# Shaping a minibinder for a DUF4298 protein

Our target is a DUF4298 domain-containing protein from Pasteurellaceae.

Target sequence: MTKRLEEIEQLLFQCEEDLKRLQNIHKEIKKIELNCKKLDKYYDSQYMQDFDNQNTFDRDYAMLDEDSIWNVLTELHCERIALIKTLVKAM

Starting binder: SDPGLDQADRLLTLYREVHIAQMRHKKERRFARRPATAEERRLEAELNALKREFIRSVVRVAQARSREQALARAQALQRVFEQLARVNRLLSAQ

The two are predicted to dock like this:
Amino acid sequence: MTKRLEEIEQLLFQCEEDLKRLQNIHKEIKKIELNCKKLDKYYDSQYMQDFDNQNTFDRDYAMLDEDSIWNVLTELHCERIALIKTLVKAM
Amino acid sequence: SDPGLDQADRLLTLYREVHIAQMRHKKERRFARRPATAEERRLEAELNALKREFIRSVVRVAQARSREQALARAQALQRVFEQLARVNRLLSAQ
């Protein structure tokens, strides 16, 4: 039994599965980016009007404060940069 | 180690800080209820174009086929970052 060859064979199969995982991560990143663009568009358009009129609505909405949209969009960008740095180092 | 990749990594950290500074300036203008001036709009458009060029240049460093090519591309990336940082300073002075 050639144990070293069997170990490399199993590593190959794992890497083939990891390729599928990476392809799924790519799809998830695209979905996250679409949501980010929608929120950013709202933040650049209707947000200030809704912020100024927030006392007229049926309840308190979480995004109608000074910081929540800014914080999540900023943190998403920071994580995007961290991912790029990780991928660059892997090259 | 690859000095071109290391330089790109450091420039990405600095780029993140420029982005945060840009977004903070925009947030402050928003809550001051002050519309962007024509100069601010021009500088922001230039900054955004340089941000796109910066990211493309990072990819070019990562795609280099030799250490020498990676380093040369990292030096070009450095020059793009210097333009980006200069425009950000001008925008922040508005």

Every structure and binding effect we discuss is computed rather than measured.

## The helical face from target H77 to M91

We begin with R16S, I55M and A62V. Binder R16 lies against target C78 and I81, I55 grazes target I84, and A62 meets target M91. The modelled interface improves, and this becomes our reference, the design we build on. S16 keeps I81 and hydrogen-bonds to target H77, M55 rests on I84, and V62 stays on M91. A closer fit plausibly helps, though no substitution is isolated.

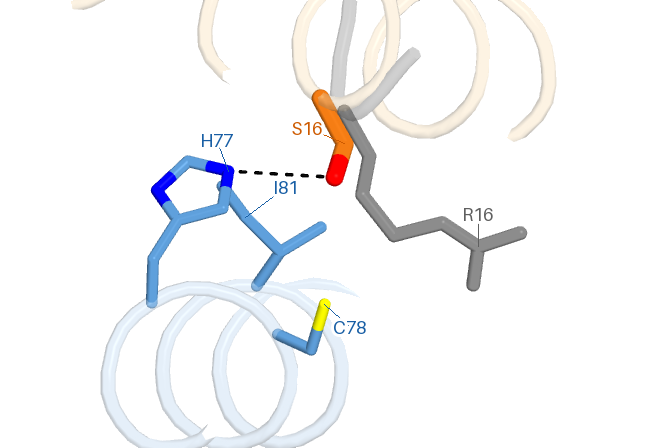
R16S beside target H77, C78 and I81, with the old side chain gray, the new one orange and target residues blue. These views use one predicted model apiece and draw its polar contacts as dashes; the description keeps to bonds found in a majority of the models.

Next come L5F, L12F and F31L. Binder L5 touches target V88 and M91, L12 meets target I84 and K85, and F31 nestles among target Y47, M48, F51 and E66. The modelled interface deteriorates sharply. No reliable placement emerges, so crowding by the new rings is only a guess.

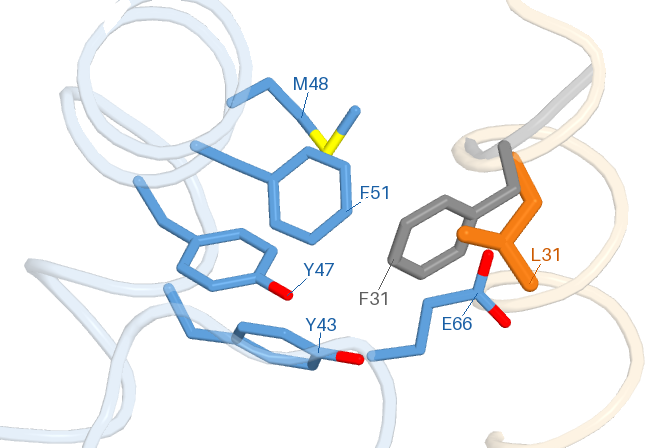
F31L, laid onto the reference pose, with target Y43, Y47, M48, F51 and E66.

Trial 3 combines L12F with Y15I and M23F. Besides L12's contacts, this involves Y15 on target I81 and M23 at the edge of target W70. Predicted affinity is greatly reduced, and the binding mode is again uncertain. Both setbacks share L12F, suggesting limited room there.

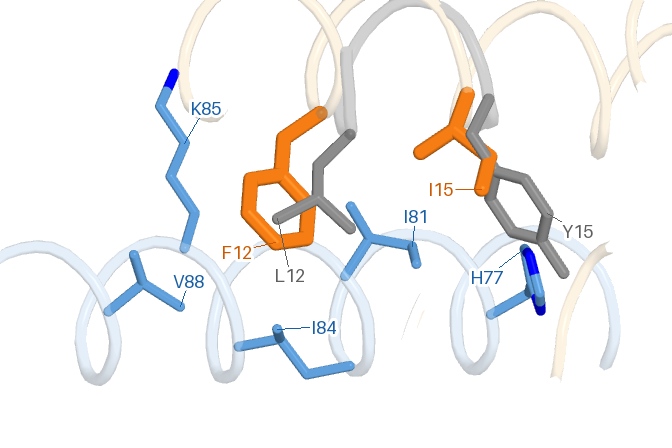
L12F and Y15I with target H77, I81, I84, K85 and V88.

Now consider D9K, R24M and K27M. Binder D9 forms a salt bridge with target K85, R24 brushes target W70, and K27 lies on that ring while pairing with target D67. The modelled interface deteriorates badly, leaving no dependable arrangement. Disrupting two charge pairs, and placing a lysine beside target lysines, may explain it.

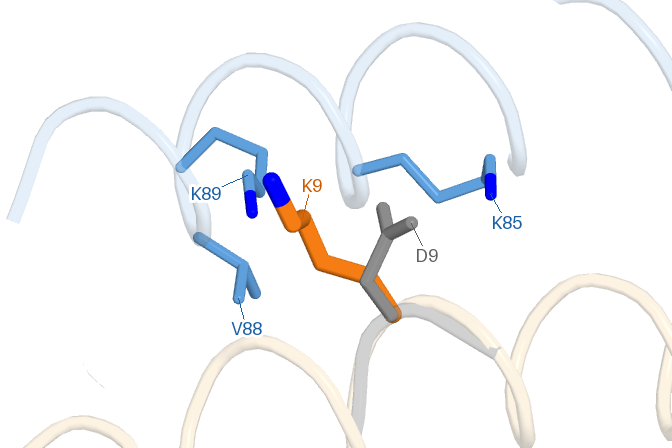
D9K, superimposed on the reference pose, with target K85, V88 and K89.

Trial 5 makes A8V, L14G and V80I, all at binder positions without steady target contact. The trio is expected to enhance affinity and joins the reference. V8 now reaches target V88, while G14 and I80 remain uninvolved. Elsewhere, binder Y15 gains target H77, and M23 gains target L73 and a backbone hydrogen bond to W70. Valine's added hydrophobic contact is the simplest explanation, although indirect effects are possible.

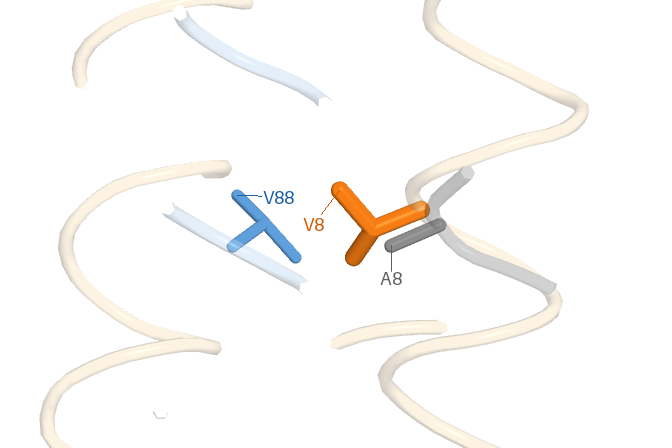
A8V opposite target V88.

What about V8K, T13W and F31W? Binder V8 sits on V88, T13 hydrogen-bonds to target K85, and F31 occupies the patch around target F51. Here the modelled interface deteriorates. K8 and W31 keep their partners, but W13 loses the hydrogen bond. That loss, or a charge beside hydrophobic V88, could be responsible.

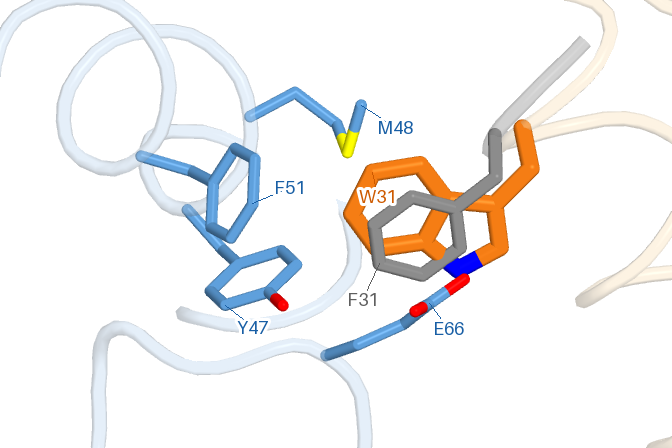
F31W among target Y47, M48, F51 and E66.

## The two ends, near target D44 and K89

Trial 7 brings S16R, R30E and R33F. Binder S16 bonds to target H77, while R30 and R33 form salt bridges with target D44 and D52, respectively. We expect greatly reduced affinity. The complex cannot be placed with confidence, perhaps because this acidic region loses both arginines and faces a glutamate.

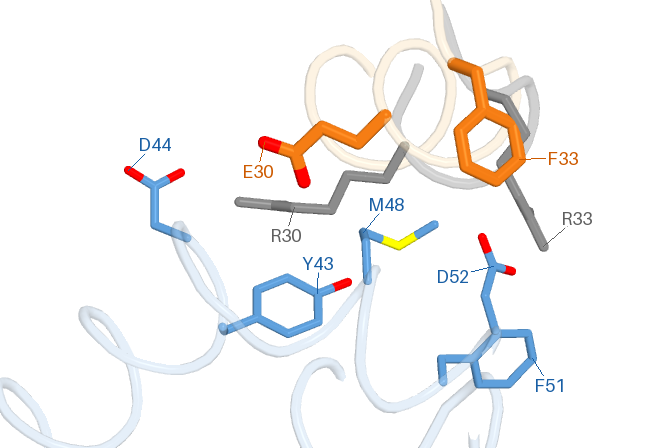
R30E and R33F with target Y43, D44, M48, F51 and D52.

Then we have D9L, R24K and R30L. Binder D9 currently pairs with target K85 and K89, R24 skims W70, and R30 engages target Y43, D44 and M48. The modelled interface holds about level, so the reference stays. L9 lies against both lysines and target V88, K24 still skims W70, and L30 retains only Y43. Nonpolar contact may offset the lost salt bridges.

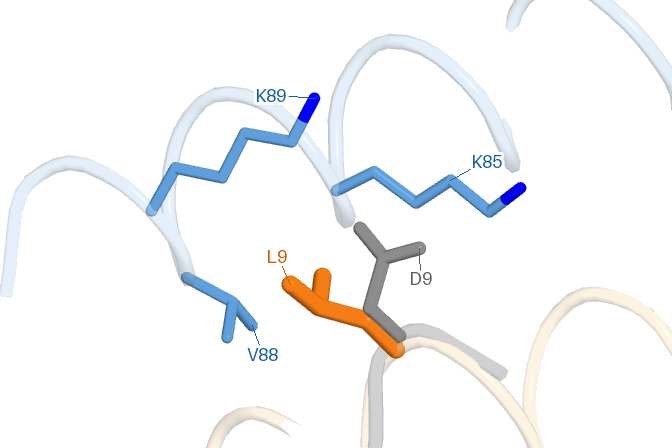
D9L beside target K85, V88 and K89.

Trial 9 introduces V8A, I20V and P35R. Binder V8 touches target V88, I20 touches target H77, and P35 has no regular partner. The set is expected to reduce affinity. A8 loses V88, V20 shifts to target T74, and R35 finds no steady contact. This supports the idea that position 8 needs more reach than alanine offers.

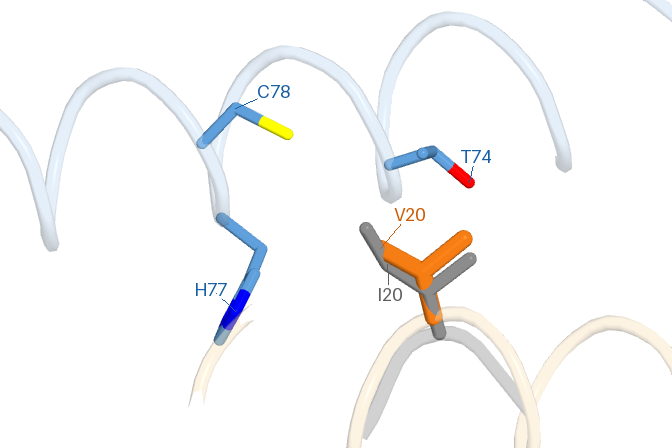
I20V with target T74, H77 and C78.

Take L5V, K26D and F31L together. Binder L5 rests on target V88, K26 pairs with target D44, and F31 covers the F51 patch. Predicted affinity is essentially unchanged, and we keep the reference. V5 moves to target K89, D26 loses the pairing, and L31 keeps only target E66. The contacts do not explain this tolerance, but F31L alone seems unlikely to account for trial 2.

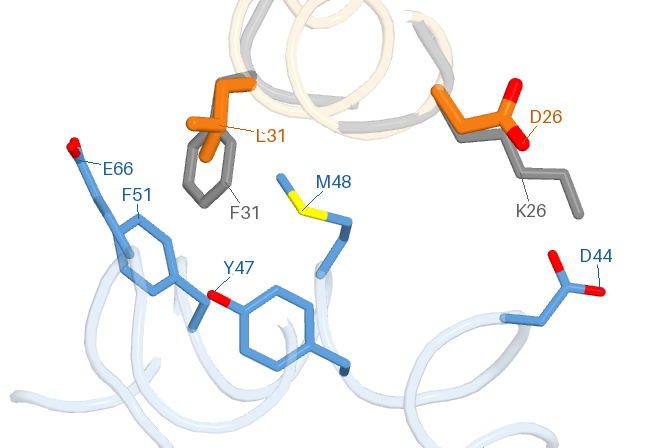
F31L and K26D with target D44, Y47, M48, F51 and E66.

In trial 11, K26D returns with Q69E and R86A. Of the old binder residues, only K26 steadily contacts the target, through its D44 salt bridge. The modelled interface improves, and all three enter the reference. Yet D26 now sits near the like-charged D44, E69 and A86 make no steady contact, and binder D9 loses its K85 bridge. The contacts leave this gain unexplained.

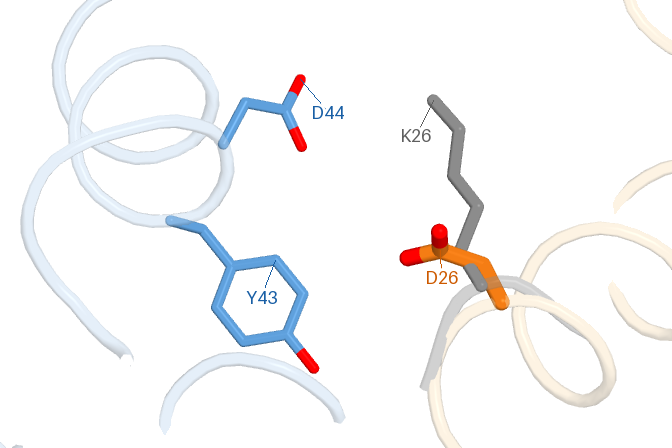
K26D near target Y43 and D44.

## Target W70 and its flanks

We turn to D9R, M23R and R24N. Binder D9 pairs with target K89, M23 lies across target W70, L73 and T74, and R24 grazes W70. The modelled interface deteriorates severely. R9 touches V88 and K89 without a salt bridge, and N24 remains marginal. R23 keeps W70 and pairs with target D40, but abandons L73 and T74. The new pair apparently cannot repay those losses.

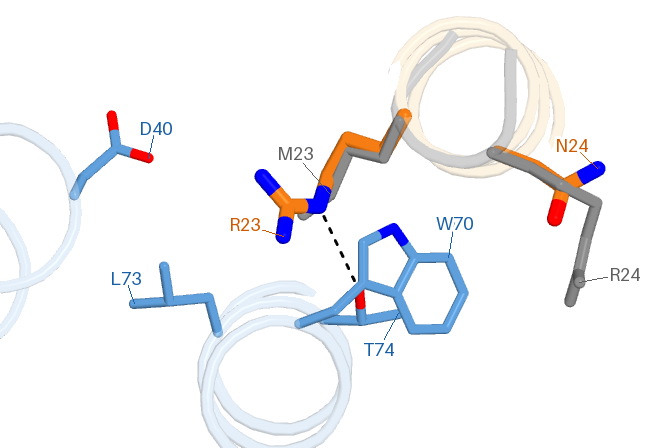
M23R and R24N with target D40, W70, L73 and T74.

Trial 13 makes M23I, R24V and K27W, replacing binder residues around target W70, including the partner of target D67. A large reduction in affinity is predicted. V24 and W27 both contact W70, and W27 hydrogen-bonds to target Y43, but I23 hardly reaches the surface and the D67 bridge disappears. Long, flexible side chains may suit positions 23 and 27 better.

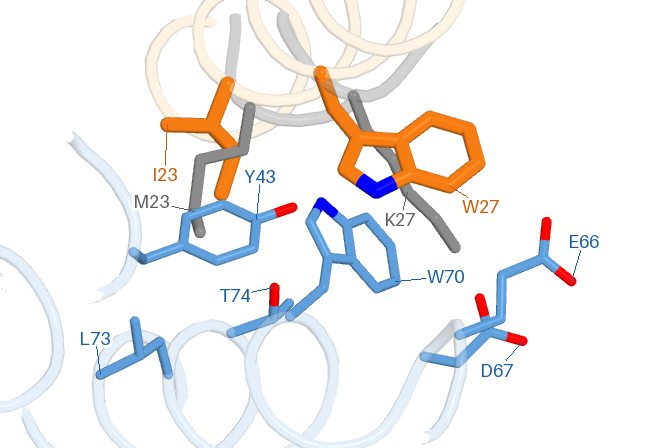
K27W and M23I with target Y43, E66, D67, W70, L73 and T74.

Next are R30W, R33L and V62W. The binder's arginines pair with target D44 and D52, and V62 touches target M91. The modelled interface deteriorates steeply, with no trustworthy geometry to inspect. Since leucine is tolerated at position 30 in trial 8, tryptophan bulk or the loss of R33 seems likelier than the loss of R30's charge alone.

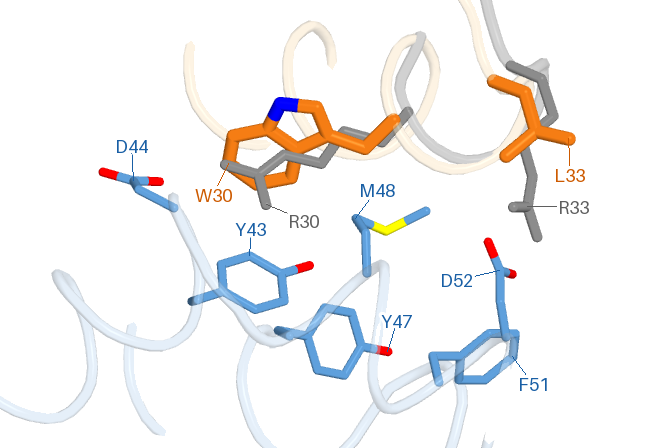
R30W and R33L with target Y43, D44, Y47, M48, F51 and D52.

Trial 15 tests I20V, A38E and A86R. Binder I20 leans on target H77, while neither alanine has a steady partner. Expected affinity hardly moves, and the reference stands. V20 again switches to target T74, and E38 and R86 stay uninvolved. Valine thus looks acceptable here, and position 86 alone seems a poor explanation for trial 11.

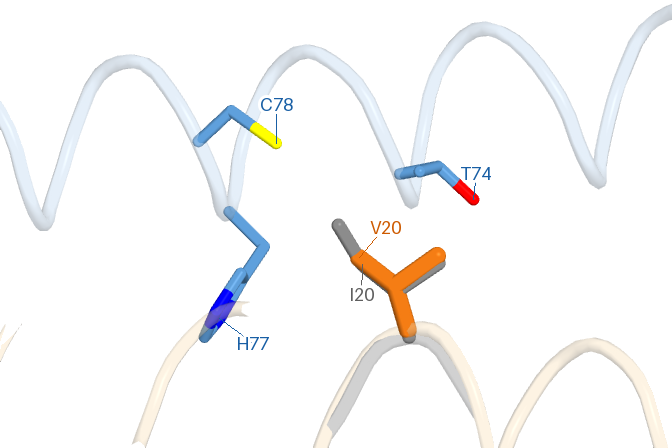
I20V alongside target T74, H77 and C78.

Now look at D9S, S16K and S92D. Binder D9 bridges to target K89, S16 bonds to target H77, and S92 has no stable contact. These substitutions are expected to reduce affinity. S9 merely brushes target K85, K16 touches target C78 and I81 without the H77 bond, and D92 stays unengaged. Losing those polar links is a plausible cause.

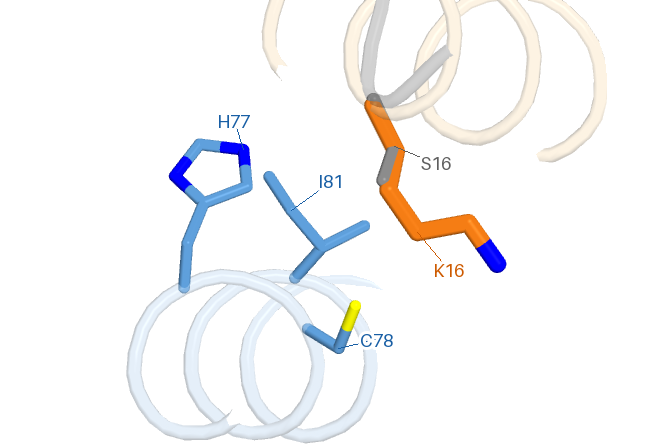
S16K with target H77, C78 and I81.

Trial 17 combines K27V, R33W and M55F. Binder K27 and R33 pair with target D67 and D52, while M55 now only grazes target I84. The modelled interface deteriorates greatly. V27 meets target Y43 and W70, W33 meets target M48, and F55 meets I84, but both salt bridges vanish. Hydrophobic contact appears a poor replacement for them.

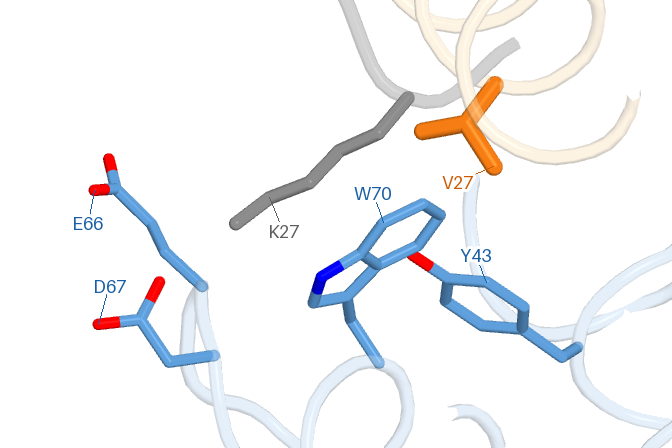
K27V with target Y43, E66, D67 and W70.

## The interface as a whole

Our best design comes from trial 11, with a modelled interface greatly improved over the start. It carries A8V, L14G, R16S, K26D, I55M, A62V, Q69E, V80I and R86A.

Final binder: SDPGLDQVDRLLTGYSEVHIAQMRHDKERRFARRPATAEERRLEAELNALKREFMRSVVRVVQARSREEALARAQALQRIFEQLAAVNRLLSAQ

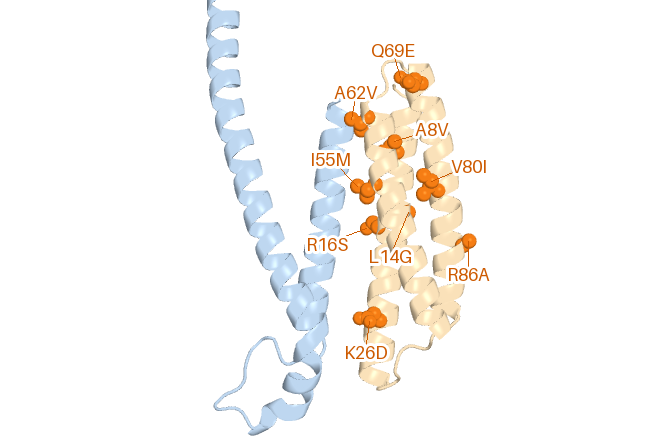
The final complex, with the target pale blue, the binder pale orange and side chains that differ from the start as orange spheres.

So what does this target want? Substitutions always come in groups, so each preference is an inference. The predictions favor a binder whose first helix carries the interface, with moderately sized hydrophobic residues, V8 and L12, against target I81, I84 and V88. They also favor small hydrogen-bonding residues, T13 and S16, facing target K85 and H77, and a flexible M23 across target W70, L73 and T74. Positive K27 and R33 complement target D67 and D52, and every trial replacing either fares far worse.

Binder positions 20, 26, 30 and 31 appear more forgiving, and position 9 accepts aspartate or leucine. The predictions disfavor positive charge at 9 or 16, phenylalanine at 12, and trading the salt bridges at 27 and 33 for hydrophobic contact.